Side-chain swaps in a nanobody modelled against a Brevundimonas phage tail assembly protein

The target was a phage tail assembly protein from Brevundimonas, possibly a single domain of it, with the sequence: MSDTELQSGDDEAPAFERGVDDNGRAWVKVPLQRPLQRADNKYDHVIVRAPLGSDYQGTSLSAIHQADYNALCVVIPRITEPVIHKQDLQRMPSDDLAMISGEVVAFLYTRAQRRQLGLTE

The starting nanobody, numbered sequentially along its chain, was: QVQLQESGGGLVQPGGSLRLSCAASGFPFSGLNLRWYRQAPGEEREFVAFIANVGGGTNYADSVKGRFTISRDNGKNTLYLQMNSLKPEDTAVYFCVAQLSSRLQSWGQGTQVTVSS

Predicted structure:
Amino acid sequence: MSDTELQSGDDEAPAFERGVDDNGRAWVKVPLQRPLQRADNKYDHVIVRAPLGSDYQGTSLSAIHQADYNALCVVIPRITEPVIHKQDLQRMPSDDLAMISGEVVAFLYTRAQRRQLGLTE
Amino acid sequence: QVQLQESGGGLVQPGGSLRLSCAASGFPFSGLNLRWYRQAPGEEREFVAFIANVGGGTNYADSVKGRFTISRDNGKNTLYLQMNSLKPEDTAVYFCVAQLSSRLQSWGQGTQVTVSS
């Protein structure tokens, strides 16, 4: 039994699957309550990747920290697989948008910064 | 350091109302997904309500839908829960929870709500 099995005493579902790809880029798999429809495919999740510097072009880190909708519309299409386009975001249920945006904001913080803020995994 | 402090709990008669508040500090409040949970004696914690960091979306547990309203005031860094038509089964300690990601969350200390005649 690891210390993490004692979760922060909550009843939350298990944390989302996450990892690092072959290029060292972090990712998280975000389940969708409303599947994303693409031609012949239906996706019940999306992969959100840690943004690179170029992914922020045209917006700011400050706006992303505040979960600004317009800033998220700039960044999310650049870092999701399958690609979530702006028009998908416009029609997205709030639950799905909140989960994706939360993970995007979380990528802005290192483990040390998260500990300093008192956020526990 | 993220800090969450609930207030507004108390004793109320069935059919009454209470408004809970959760003051938050130590993090950009507008970026947080926020929830209320409750725990009755001898029970597991139960989801009550959710409000998104973007888009204003909300969700409620079926047991409170239509009676409780979650809201937030980003200017005051405060989360609210308006509880109407209270029933004895709403008796619990209510917790404010700030969530950034599926694993990154912080819990308040809780405020007691007791619904009794």

All structures and changes in binding were predicted by computation, and none was confirmed by measurement.

The candidate carrying Phe27Tyr, Ser30Ile, Leu104Arg and Ser106Ile was predicted to be a severely compromised binder relative to the starting design, which remained the reference. Originally, binder Phe27 lay against target Tyr109, Leu117 and Leu119, Ser30 hydrogen-bonded to the target's Gln66 backbone, Leu104 met target Arg114, Leu119 and Glu121, and Ser106 grazed target Gly118. Arginine near Arg114 may have been repelled, but the candidate could not be placed reliably, leaving the cause open.

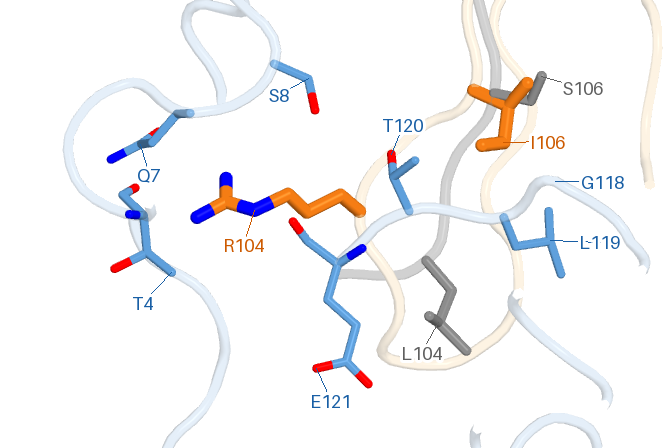
Leu104Arg and Ser106Ile laid onto the earlier pose near target Gly118, Leu119 and Glu121, with old side chains gray, new ones orange and target residues blue. The close-ups each come from a single predicted structure, whose polar contacts are dashed; the text follows the consensus of the predictions, so the two can differ.

Grafting Phe27Arg, Gly31Thr, Arg103Thr and Leu104Phe onto the reference loosened its predicted grip. Binder Gly31 had only skirted target His65 to Ala67, while Arg103 had rested on target Ala15 and Glu121, near the like-charged Arg18. Placing a charge among Phe27's hydrophobic partners was a plausible cost, although no dependable pose emerged to show it.

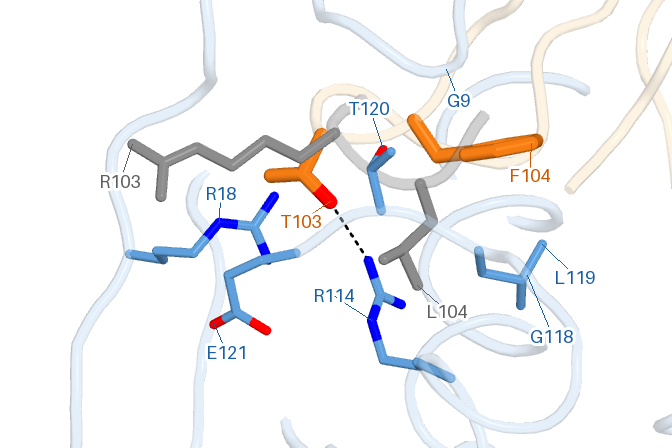
Arg103Thr and Leu104Phe near target Arg18, Arg114, Leu119 and Glu121.

The Asn33Glu, Phe50Tyr, Asn53Thr and Ser101Ile candidate, set against the reference, was a far weaker binder in the prediction. Binder Asn33 had hydrogen-bonded to the backbone of target Ala98, a residue also covered by binder Phe50. Binder Asn53 had touched target Ala67 and bonded to target Ser101, while the binder's own Ser101 lay against target Glu103. Glutamate cannot donate a hydrogen bond as an amide does, but with the pose uncertain, no single swap could be blamed.

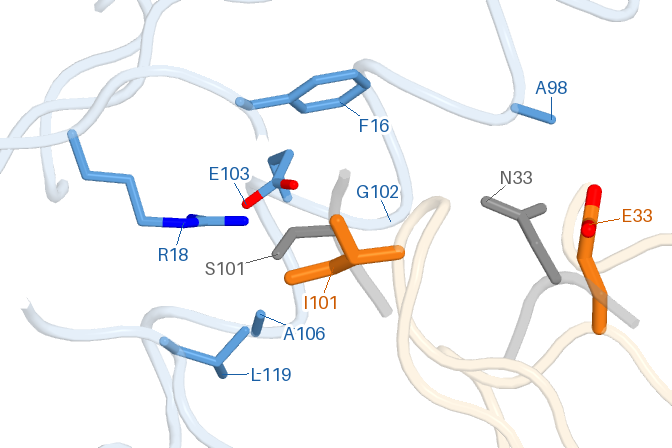
Ser101Ile and Asn33Glu near target Ala98, Gly102 and Glu103.

In the Gln105Leu candidate, predicted recognition of the target was poorer than in the reference. The backbone of binder Gln105 had hydrogen-bonded to target Thr120, whereas leucine merely brushed target Leu117. The nanobody shifted, and its framework Val2 lost hold of target Leu117 and Leu119. New contacts with target His65 and Glu103 apparently did not compensate.

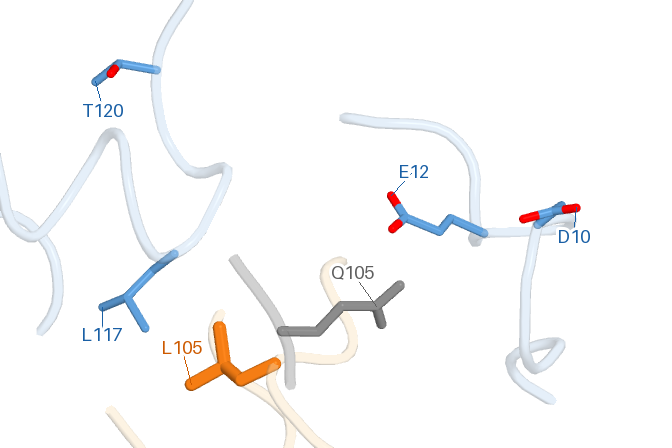
Gln105Leu near target Leu117 and Thr120.

Candidate Ser102Gln behaved in the model as a greatly improved binder and became the reference. In CDR3, serine had hydrogen-bonded to target Arg18, Glu103 and the Phe16 backbone. Glutamine gave up the side-chain bonds to Arg18 and Glu103 but kept the Phe16 contacts and its own backbone bond to Glu103. It also reached the target's Pro14 backbone and packed against Ala15. The longer amide probably suited this loop, whose backbone offered polar partners beyond serine's reach.

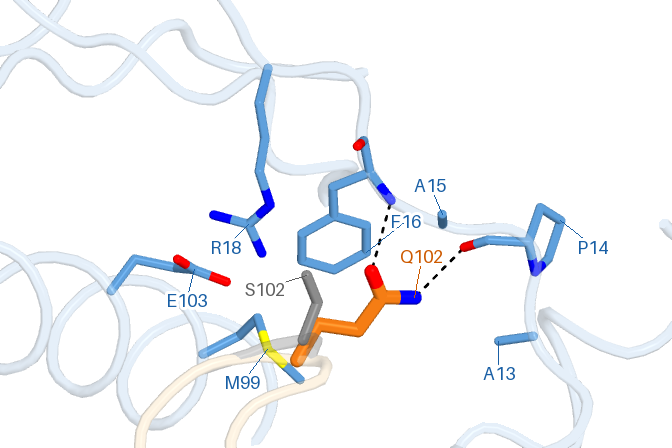
Ser102Gln near target Pro14, Ala15, Phe16, Arg18 and Glu103.

Introducing Asn53Ala into the new reference weakened its predicted hold. The CDR2 asparagine had packed against target Ala67 and hydrogen-bonded to target Ser101, while alanine scarcely reached Ala67. Binder Ser30 also lost its bond to the target's Gln66 backbone. A methyl group was presumably too short and too nonpolar to replace the amide.

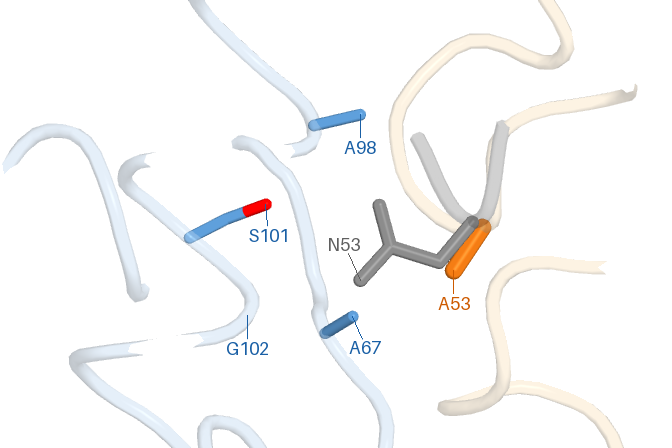
Asn53Ala near target Ala67 and Ser101.

The Phe27Leu, Pro28Met, Asn33Gly and Arg103Asn candidate was computed to bind far more weakly than the reference. Of Phe27's target partners, leucine retained only Leu117. Methionine lost proline's contact with target His65, glycine abandoned target Ala98, and asparagine lost the packing against target Ala15 and Glu121. Every swapped position gave up contact, so the cost may have been shared.

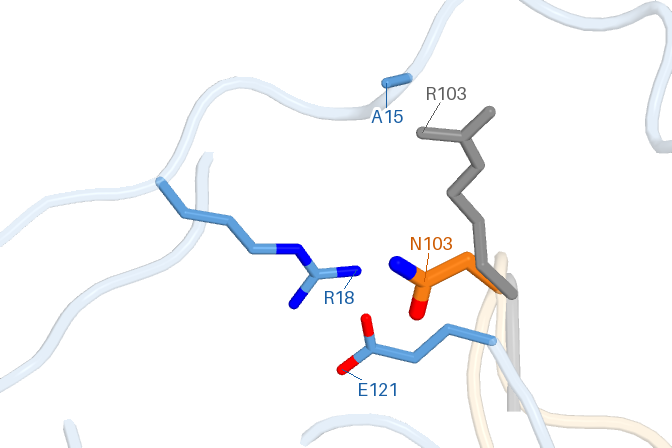
Arg103Asn near target Ala15, Arg18 and Glu121.

With Ser30Arg, Gly31Ile, Gln102Ser and Gln105Pro, modelled recognition fell below that of the reference. Binder Arg30 kept a bond to the target's Gln66 backbone, and Ile31 gained packing against target Gln66 and Tyr109. However, Ser102 lost target Pro14 and Ala15, Pro105 lost the backbone bond to target Thr120, and the pose moved. Undoing the glutamine swap probably contributed, given its earlier effect alone.

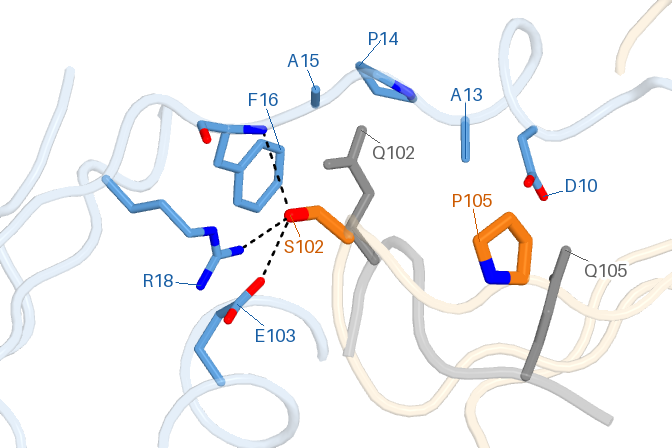
Gln102Ser and Gln105Pro near target Asp10, Pro14, Ala15 and Phe16.

The candidate combining Gly31Pro, Gly55Leu, Leu104Phe and Gln105Lys was predicted to be an improved binder and replaced the reference. Both glycines had made only glancing contact, whereas Pro31 packed against target Val105 and Leu55 against target Tyr69. Conversely, Phe104 made no stable contact, Lys105 only approached target Asp10 and Asp11, and binder Val2 released target Leu117 and Leu119. New hydrophobic packing in CDR1 and CDR2 may have outweighed these losses, although no swap was tested alone.

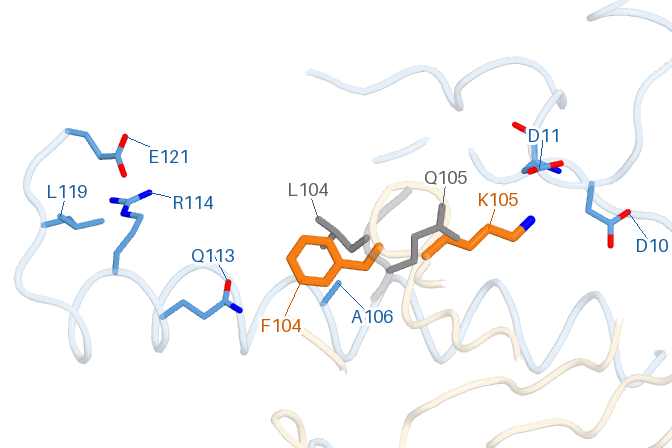
Leu104Phe and Gln105Lys near target Asp10, Asp11, Arg114 and Leu119.

Grafting Pro31Asp, Leu55Phe, Thr58Ile and Leu100Val onto this reference sharply loosened its predicted grip. Binder Leu100 had lain across target Gly102, Val105, Ala106 and Tyr109, while Thr58 had hardly touched target Ser94. Aspartate beside target Val105 and a shorter side chain at binder position 100 could both suit this nonpolar helix face poorly, but the model gave no trustworthy pose.

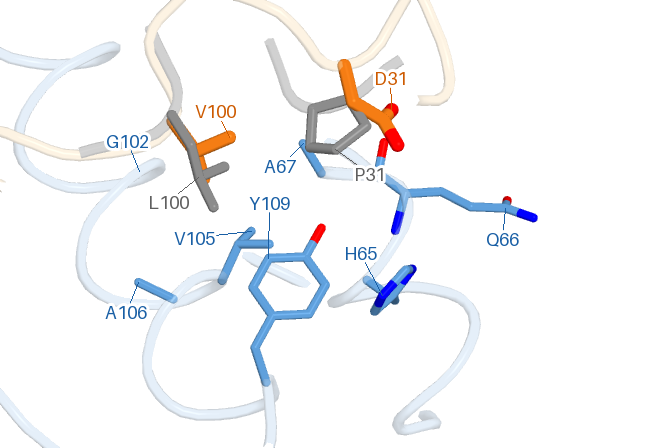
Leu100Val and Pro31Asp near target Gly102, Val105, Ala106 and Tyr109.

The Asn53Thr, Leu55Phe, Gly57Asp and Leu100Ile candidate, set against the reference, was a much weaker predicted binder. Binder Gly57 had been marginal, near target Ser94, but the other swaps altered the residues meeting target Ser101, Tyr69 and Val105. Threonine and isoleucine branch close to the backbone and may have fitted poorly. The pose was again unreliable, so contacts could not settle the matter.

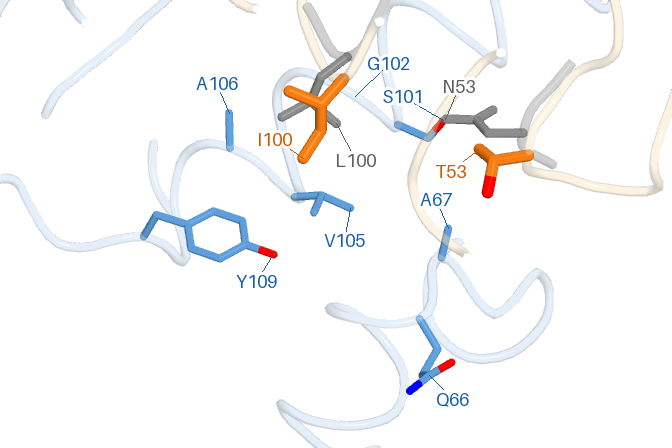
Leu100Ile and Asn53Thr near target Ala67, Ser101, Val105 and Ala106.

In the Asn33Gln candidate, predicted recognition improved over the reference, and the swap was carried forward. Glutamine preserved the hydrogen bond to the target's Ala98 backbone and extended its packing to Met99. Binder Asn53 moved from target Ala67 and Ser101 to bond with the Ala98 backbone too, while Gln102 lost its bond to target Pro14. The extra methylene seemingly added nonpolar contact without sacrificing the amide.

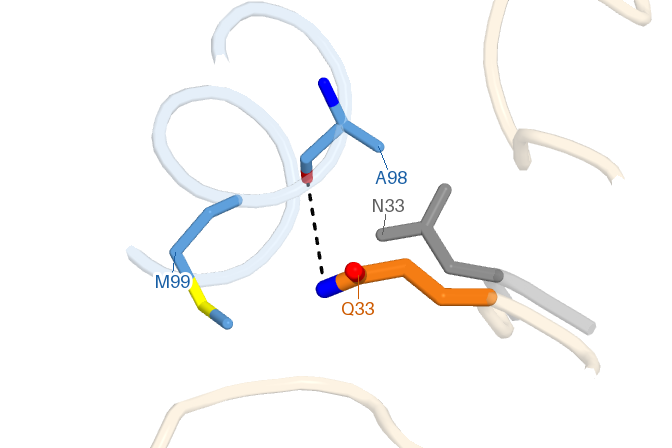
Asn33Gln near target Ala98 and Met99.

The candidate bearing Leu55Gly, Gln102Ser, Phe104Leu and Lys105Pro behaved as a compromised binder in the model. Binder Gly55 left target Tyr69, and Ser102 lost target Ala15 despite regaining bonds to Arg18 and Glu103. Leu104 lost the contact that Phe104 had by then formed with target Leu119, while Pro105 met target Leu6. Binder Gln33 also lost its bond to target Ala98. The result was consistent with a need for reach at positions 55 and 102.

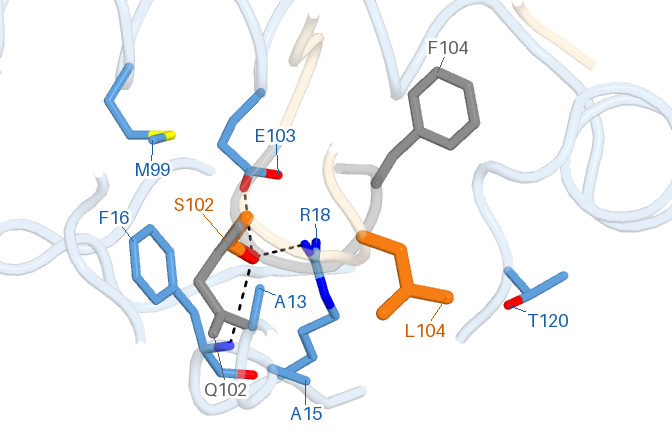
Gln102Ser and Phe104Leu near target Ala13, Ala15, Phe16 and Arg18.

Adding Phe27Ile, Phe50Trp, Asn53Ile and Leu55Ile to the reference greatly loosened its computed grip. Tryptophan kept phenylalanine's packing against target Ser94, Asp95 and Ala98 and added a hydrogen bond to Asp95. However, Ile27 lost target Tyr109, Ile53 lost target Ala98, and Ile55 exchanged target Tyr69 for Leu97 as the nanobody shifted. These losses probably outweighed the new bond, leaving tryptophan's own effect unknown.

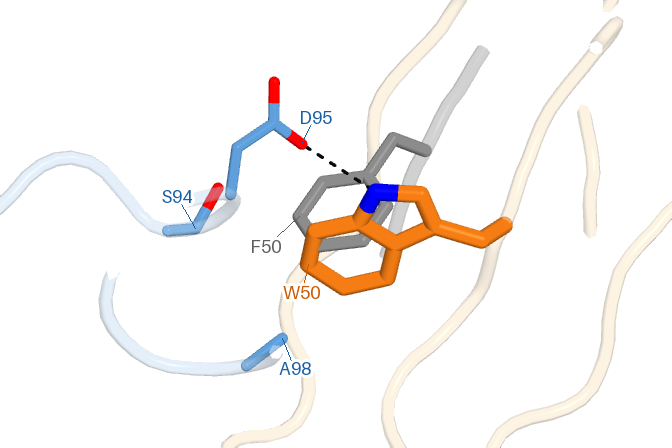
Phe50Trp near target Ser94, Asp95 and Ala98.

The Ser30Thr, Leu55Asn, Thr58Pro and Leu100Phe candidate was expected to be a far weaker binder than the reference. Binder Thr30 bonded to the target's Gln66 backbone, but Asn55 only grazed target Tyr69, Pro58 made no lasting contact, and Phe100 traded target Val105 for Leu119. The pose changed, costing binder Gln33 its bond to target Ala98 and Phe50 its packing against target Ser94 and Asp95. Added bulk at position 100 and polarity at 55 were both plausible causes.

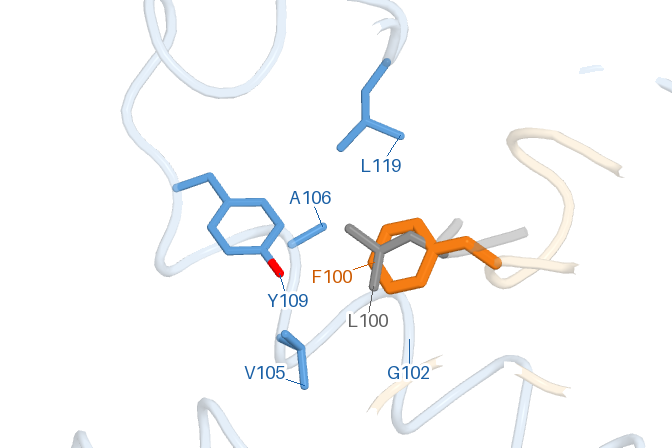
Leu100Phe near target Gly102, Val105, Ala106 and Leu119.

In the Ser30Arg candidate, predicted recognition was about equal to that of the reference, which was retained. Serine had barely reached target Gln66, and arginine packed against it without other changes. This position probably lay at the rim, where a long charged side chain could remain solvated and contribute little.

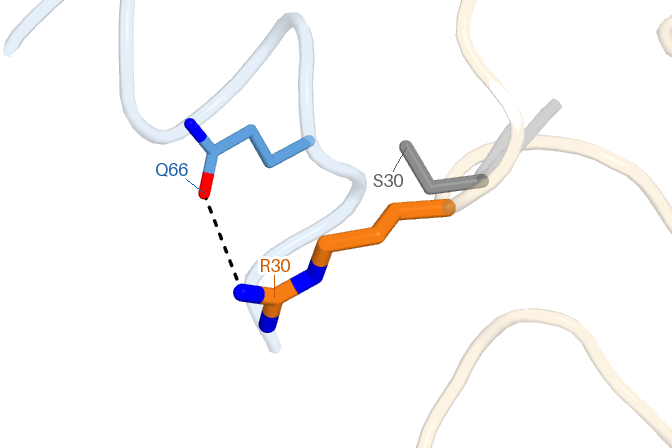
Ser30Arg near target Gln66.

Candidate Asn53Ala, made this time alongside Gln33, was predicted to be a severely compromised binder. Alanine lost the hydrogen bond and packing at target Ala98 and only brushed Ala67, while binder Phe50 lost target Asp95. The penalty exceeded that of the same swap earlier, suggesting that the amide mattered more once it engaged Ala98.

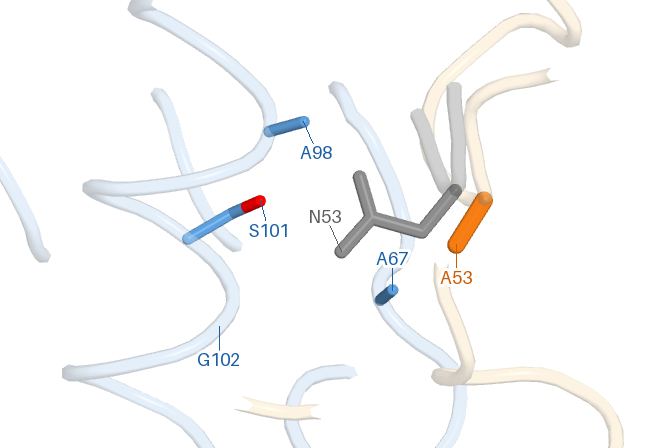
Asn53Ala near target Ala67, Ala98 and Ser101.

The best design overall carried Gly31Pro, Asn33Gln, Gly55Leu, Ser102Gln, Leu104Phe and Gln105Lys. It had a confidently modelled interface and was predicted to bind far better than the start. Its sequence was: QVQLQESGGGLVQPGGSLRLSCAASGFPFSPLQLRWYRQAPGEEREFVAFIANVLGGTNYADSVKGRFTISRDNGKNTLYLQMNSLKPEDTAVYFCVAQLSQRFKSWGQGTQVTVSS

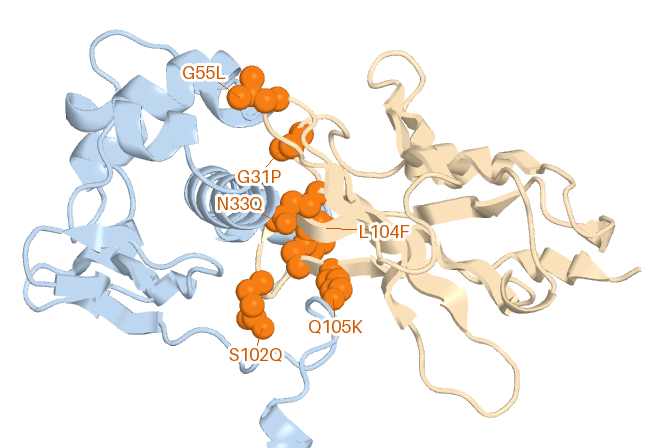
The whole final complex, with the target pale blue, the binder pale orange and side chains differing from the start shown as orange spheres.

For this target, the predictions favored amide side chains able to reach its backbone. Single swaps supported binder Gln102 against the target's Ala15–Phe16 loop, and Gln33 and Asn53 at target Ala98. Hydrophobic packing surrounded these anchors, with binder Phe50 on target Ala98, Val54 and Leu55 on Tyr69, Pro31 and Leu100 on Val105, Phe27 on Tyr109, and Phe104 on Leu119. Evidence for those residues came only from combined swaps or modelled contacts. Binder Tyr37 and Asn59, never varied, added hydrogen bonds to target aspartates, and position 30 tolerated arginine.

The predictions argued against shortening the amides at binder positions 33, 53 and 102, and against leucine in place of Gln105. Less certainly, they disfavored replacing Phe27, Leu55 or Leu100, even with similar hydrophobic residues, or placing charge against the target's nonpolar patches.